Minibinder substitutions against a DUF1642 domain-containing protein

The target was a DUF1642 domain-containing protein, possibly just one domain of it. Its site combined helical surface with several loops and presented tyrosine rings, aliphatic side chains, acidic groups and exposed backbone.

Target sequence: MNKQEVIEEIKNLEGLTILDKTINFDSEMIPKKEVFNIINQIDEPEKPVLTKEEAEWVDKLTDVYDVPDALYYITRCGYGYGLTFEICGKTYELSLEDGITYGELYKLKERLVNAVLYSYEVDKVKYYEVYQKRTGAQLGVCEHGEDKKWFTDEELEVYGFNNLDEYGVEEVDV

Starting binder, a three-helix design of 68 residues: SREERFRQFRFEMYQELRDFFEANPNITMPQMRDLGEQMQELILEAQRTGDYEGARQRFREAMRELLQ

Here is the predicted structure of the unmutated complex.
């Protein structure tokens, strides 16, 4: 479905149709207009990069709702709603940072709307496994009672695994 | 009809809030939530009393107070 087809589909939604009890529309007139404003600002169909948490929330949202309904749940945020939806009595919520501003929230909404319209890429934090070259043994640390065997680039430096004469470093696939 | 008049009023209140947020993009989520809740309460009160203009003025006052 391209941008023009989504715009046409949303235009064809009637306010009375959106008053369907599965979508609490009594407060939706502004979110629909906001959806059009966001869509019209998209210059290119680029895939946004989402965090893992954002991707999981969007996946669940689009699994249950079609595009117009999914966009409603995104754009209503800030008008008495969070980034929430409910399925069979269970609430799914994407947490917002403390102190997020309207401007920052609007940019997040643009990213989430774009993800619904054009799919997305997940922010790929690269993880590495560390091996002692002398023995071939995989190395790890115990931190707060947890075994830690996967490290980011930054963590490799923090834990001192950046000496490539002593340590082999392999990127984790998947 | 009465329902159409109420829907138009509610739409106008949401429009004013959106315009306010666009003019003040540094308003935070707790402030947005507080104004959104106040707007909803004022809309429901206006539906019960029929005093749309009074509700609109009280809401505008709430928005002005936030900027102080």
């Amino acid at each position: 479905m391209n941008k023009q087809e989504v715009i046409e589909e949303i235009k064809n939604l009637e306010g009375l149709t959106i008053l369907d009890k599965t979508i609490n529309f009594d407060s939706e007139m502004i979110p629909k207009k906001e959806v059009f404003n966001i869509i019209n600002q998209i210059d290119e169909p680029e895939k946004p990069v989402l965090t893992k948490e954002e991707a999981e929330w969007v996946d669940k949202l689009t699994d249950v709702y079609d595009v117009p309904d999914a966009l409603y749940y995104i754009t209503r945020c800030g008008y008495g709603y969070g980034l929430t939806f409910e399925i069979c009595g269970k609430t799914y919520e994407l947490s917002l940072e403390d102190g997020i501003t309207y401007g920052e929230l609007y940019k997040l909404k643009e990213r989430l709307v774009n993800a619904v319209l054009y799919s997305y890429e997940v922010d790929k934090v690269k993880y590495y496994e560390v091996y002692q070259k002398r023995t071939g043994a995989q190395l790890g640390v115990c931190e707060h009672g947890e075994d830690k065997k996967w490290f980011t680039d930054e963590e490799l430096e923090v834990y001192g695994f950046n000496n490539l004469d002593e340590y082999g470093v392999e990127e984790v696939d998947v | 009809s009465r329902e159409e008049r109420f829907r138009q009023f509610r739409f106008e209140m949401y429009q004013e809030l959106r315009d306010f947020f666009e003019a003040n993009p540094n308003i935070t989520m707790p402030q947005m939530r507080d104004l959104g809740e106040q707007m909803q309460e004022l809309i429901l009160e206006a539906q019960r009393t029929g005093d749309y203009e009074g509700a609109r003025q009280r809401f505008r006052e709430a928005m002005r107070e936030l900027l102080q």

All structures and binding changes here were computed by a model that scored predicted interfaces, and none was measured. Every substitution was in the binder, and each variant was built from and compared with the current lead, initially the starting design.

Y14E was predicted to destabilize the complex. Binder Y14, in the first helix, had packed against target I30 and Y79, and with glutamate there the model could not place the binder reliably. A smaller, charged side chain was probably a poor cover for those largely nonpolar groups.

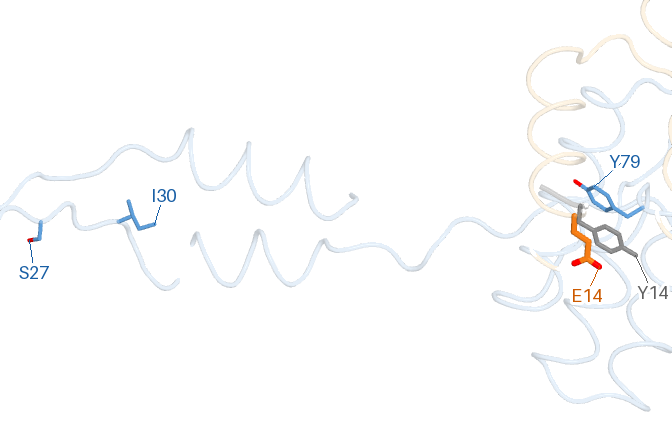
Y14E near target S27, I30 and Y79, with the old side chain in gray, the new one in orange and target residues in blue. These views use one predicted model apiece and draw its polar contacts as dashes; the text goes by what most predictions agree on, which may be fewer bonds.

R7Y with F21L was expected to hurt. In the first helix, R7 had made no consistent contact, while F21 had rested against target Y79 and Y102. The binding arrangement became uncertain. Losing a ring that touched both tyrosines was the likelier cause, though the two changes were not separated.

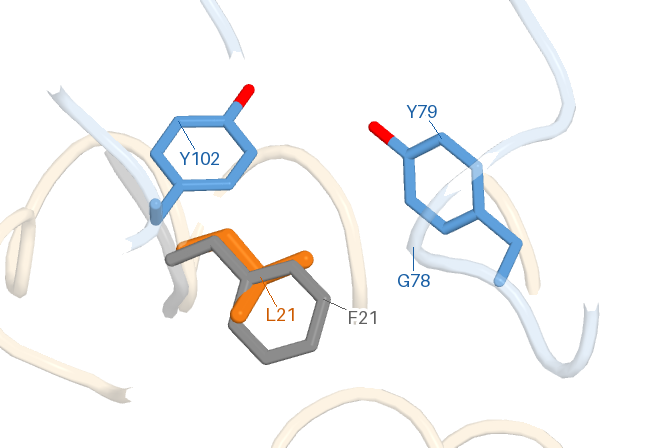
F21L with target G78, Y79 and Y102.

P25Q was predicted to stabilize the complex. In the loop after the first helix, glutamine kept the backbone hydrogen bonds to target Y102 and G103, gave up one to T101, and added packing against Y102. The extra contact, or a backbone freed from the proline ring, may have outweighed the lost bond. This variant became the current lead.

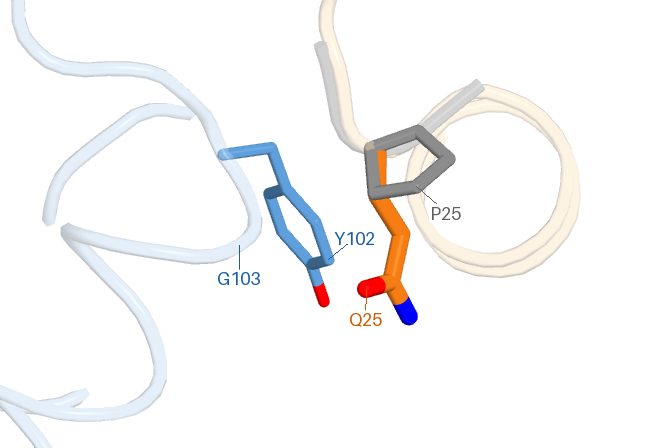
P25Q beside target Y102 and G103.

For F21M with Q40E, the predicted effect was strongly negative, and no dependable complex emerged. Methionine replaced the ring that lay against target Y79 and Y102. In the second helix, Q40 had hydrogen-bonded to the backbone of target Y79, and glutamate could not have served as a donor. Either change could have been responsible.

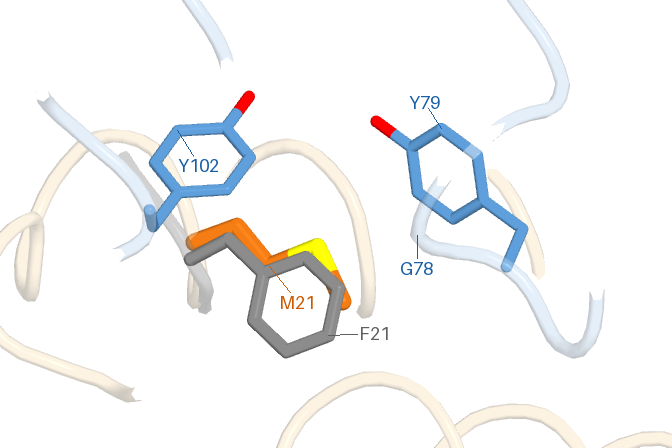
F21M among target G78, Y79 and Y102.

Y14E with G36Y was less likely to bind, by the model, which found no convincing placement. Y14 had packed on target Y79, and G36, in the second helix, had only grazed target Y79 and G80. A new tyrosine at 36 evidently did not make up for the one removed at 14.

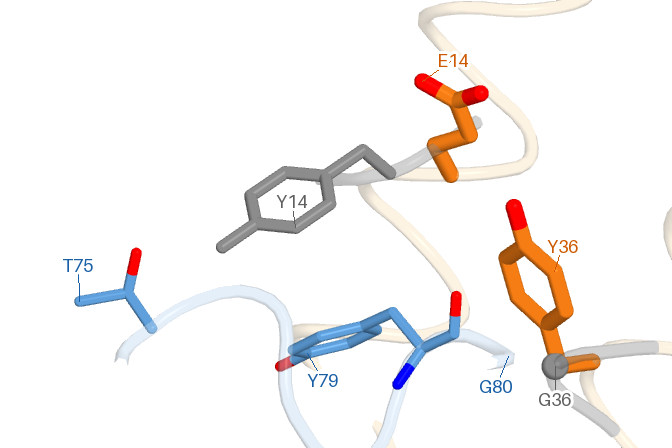
Y14E and G36Y with target T75, Y79 and G80.

E22D with I27P was expected to hurt badly and left the binder's position unresolved. E22, late in the first helix, had packed against target Y102, and loop residue I27 had formed a backbone hydrogen bond with the same tyrosine. Aspartate shortened the reach, while proline removed a backbone NH and restricted the loop, so both plausibly disturbed the fit around Y102.

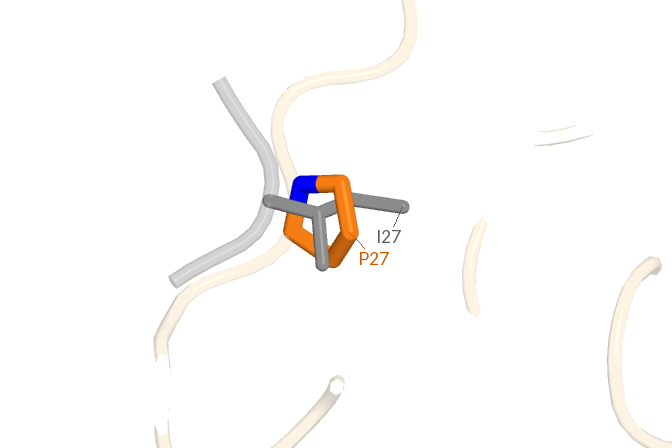
I27P, with the variant laid onto the earlier design's pose and no target residue close enough to draw.

F21L with E37R had a negative predicted effect. Leucine still touched target Y102 but no longer Y79, and arginine lost the faint contact that E37, in the second helix, had made with target G80. New packing of binder R10, F11 and Q25 on target F25, K33 and G103, respectively, did not compensate. Leucine seemed unable to span both tyrosines.

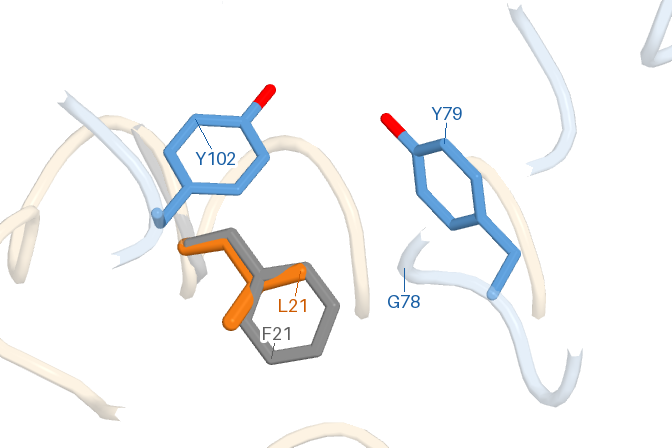
F21L near target G78, Y79 and Y102, with the old binder laid onto the new pose.

R10E with M29L was expected to help. R10, in the first helix, had no consistent contact in the current lead, and glutamate only brushed target D26 and S27. At the start of the second helix, leucine preserved methionine's packing on target L96, D98 and I100 and its backbone hydrogen bond to I100. Elsewhere, binder R18 gained packing on target E34, and binder R33 formed a salt bridge with target D98. The gain may have come from these contacts or from the less flexible leucine, but neither substitution was tested alone. Both were kept.

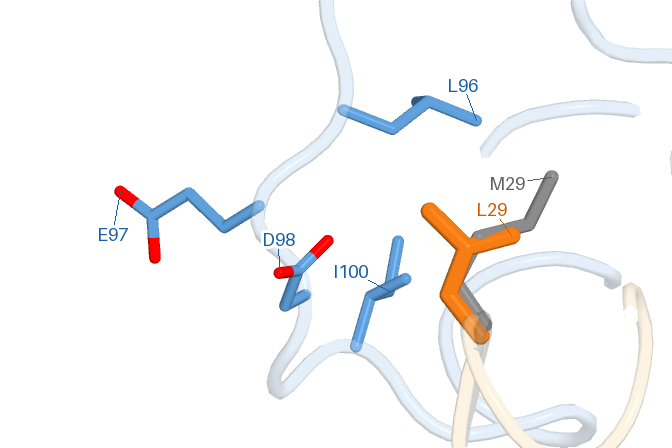
M29L with target L96, E97, D98 and I100, the old binder laid onto the new pose.

R18G with T28I was predicted to destabilize the complex severely, leaving no clear binding arrangement. R18 had packed on target E34 and Y79 and formed a salt bridge with E34, whereas loop residue T28 had only skimmed target residues 98 to 101. Glycine removed the arginine's contacts and may have loosened the first helix, making it the stronger suspect.

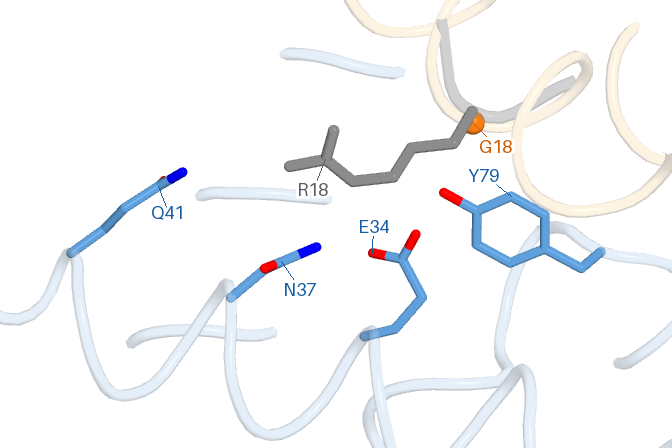
R18G near target E34, N37, Q41 and Y79, with the variant laid onto the earlier design's pose.

F11K with L29I was far less likely to bind, by the model, and could not be docked with confidence. F11, in the first helix, had no stable contact in the current lead, so lost contacts did not explain any harm there. L29 had fitted against target L96, D98 and I100, and isoleucine, which branches closer to the backbone, may have suited that space less well.

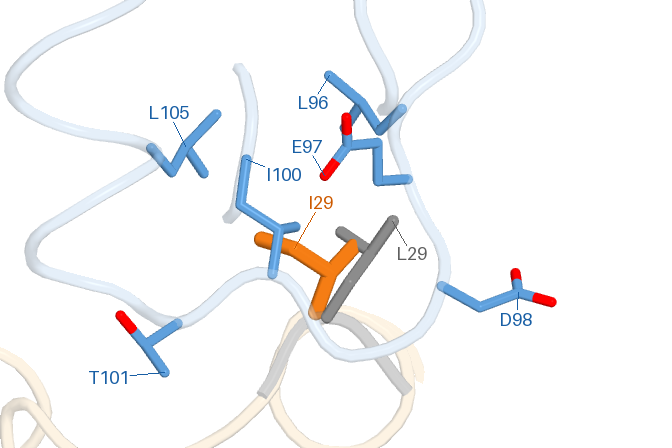
L29I among target L96, E97, D98, I100, T101 and L105.

The predicted effect of F21R with L29M was sharply negative, with no trustworthy placement. Methionine at 29 had made the same target contacts as leucine in earlier designs. Suspicion therefore fell mainly on F21R, which put a flexible, charged side chain where a ring had met target Y79 and Y102.

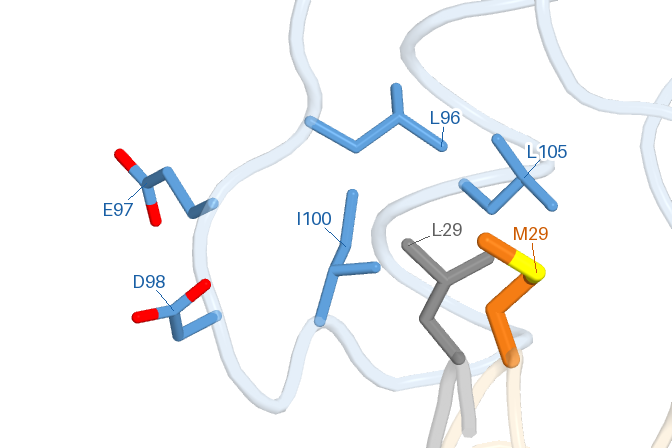
L29M beside target L96, E97, D98, I100 and L105.

L17E was expected to hurt a great deal. Binder L17, in the first helix, had packed against target Y79, and this single substitution left the model without a settled complex. As at position 14, a carboxylate appeared to be a poor replacement for nonpolar surface beside that tyrosine.

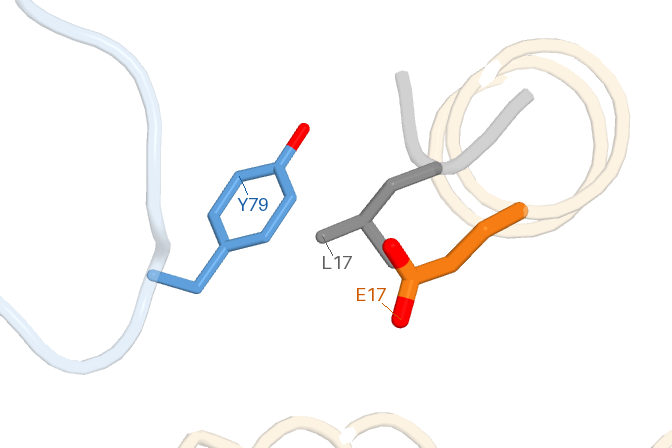
L17E next to target Y79.

T28I with E37Q was more likely to bind, by the model. Isoleucine turned threonine's glancing contact into packing on target G99, I100 and T101. Glutamine at 37 stayed at the fringe of target G80, and binder R18 lost its packing on target E34. The larger nonpolar side chain was a plausible source of the gain, although removing a charge near an acidic site may also have mattered. The result also pointed to R18G as the problem in the earlier pairing with T28I. This variant became the current lead.

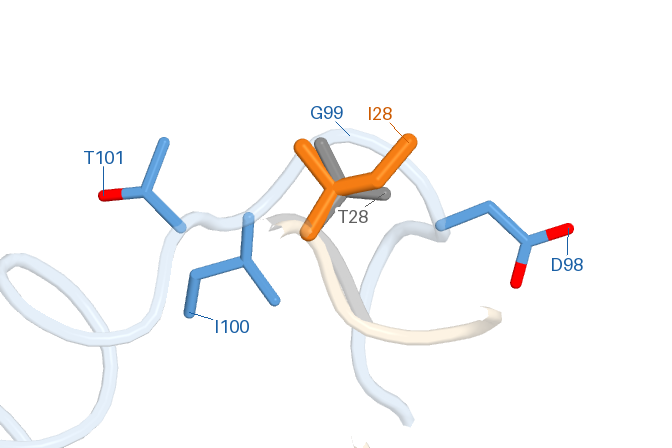
T28I along target D98, G99, I100 and T101.

N26S with I27V was predicted to destabilize the complex greatly, and the binder's placement became unreliable. In the loop, N26 had lain lightly against target T101, and I27 had bonded to target Y102 through its backbone. Valine could have made that bond too, so the contacts did not explain the result. The loop's shape may have depended on these side chains.

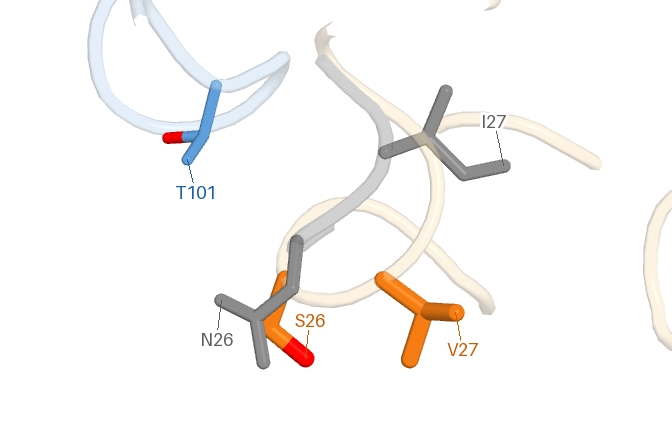
N26S and I27V near target T101, with the variant laid onto the earlier design's pose.

Q40H with L66V had a positive predicted effect. Histidine retained the hydrogen bond to the backbone of target Y79 and added packing on target Y81, probably because its ring offered both a donor and a flat surface. Position 66, in the third helix, had no regular target contact before or after, so histidine was the likelier, though unproven, contributor. Both substitutions were carried forward.

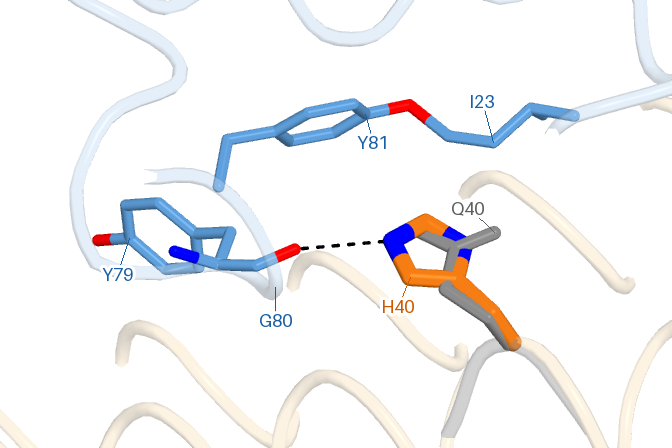
Q40H with target I23, Y79, G80 and Y81, the old binder laid onto the new pose.

I27G with P30E was expected to hurt severely and yielded no credible complex. Glycine may have slackened the loop that held the backbone bond from binder I27 to target Y102. P30, early in the second helix, had packed on target D98, where glutamate risked repulsion between like charges.

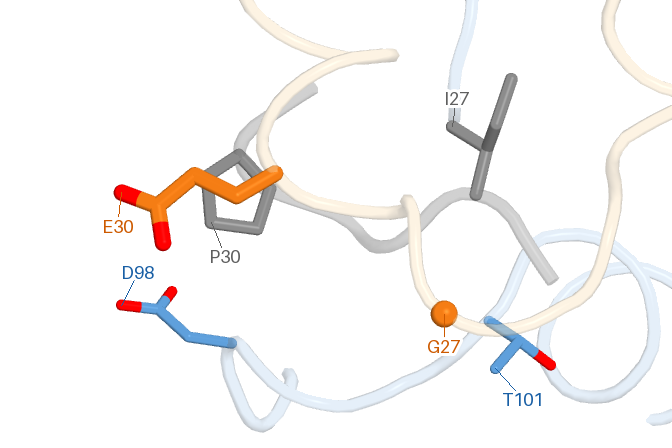
I27G and P30E near target D98 and T101, with the variant laid onto the earlier design's pose.

The best design overall carried R10E, P25Q, T28I, M29L, E37Q, Q40H and L66V. It was predicted to be far more likely to bind than the starting design, and its interface was modelled with confidence.

Final sequence: SREERFRQFEFEMYQELRDFFEANQNIILPQMRDLGQQMHELILEAQRTGDYEGARQRFREAMREVLQ

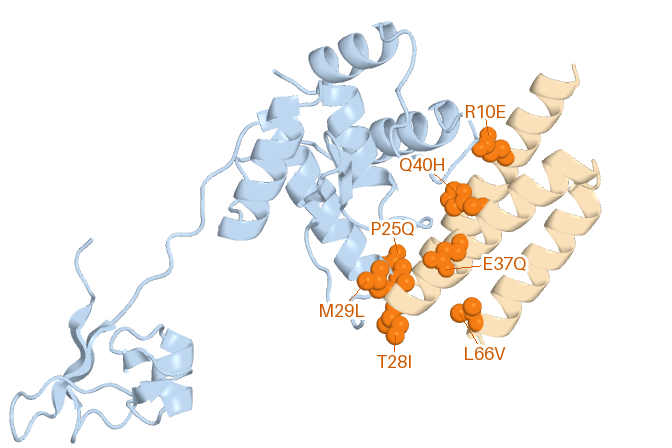
The whole final complex, with the target in pale blue, the binder in pale orange and side chains that differ from the start as orange spheres.

The predictions favored a binder that covered target Y79 and Y102 with aromatic and nonpolar surface: Y14 and L17 against Y79, and F21 against both. They also favored long side chains at binder R18 and E22, and a loop in which Q25 and I27 paired with the backbone of target Y102. Along target residues 96 to 101, the preferred design placed aliphatic I28 and L29, with P30 and positively charged R33 at target D98. Binder M32 packed on target G78, Y102 and L105, and H40 supplied a hydrogen bond to target Y79 and a ring against Y81.

The clearest thing to avoid was glutamate at binder position 14 or 17. Every variant that replaced F21 or I27 also fared worse in the model, as did those with glycine at 18, aspartate at 22, isoleucine at 29 or glutamate at 30 or 40, although each of these came paired with another substitution.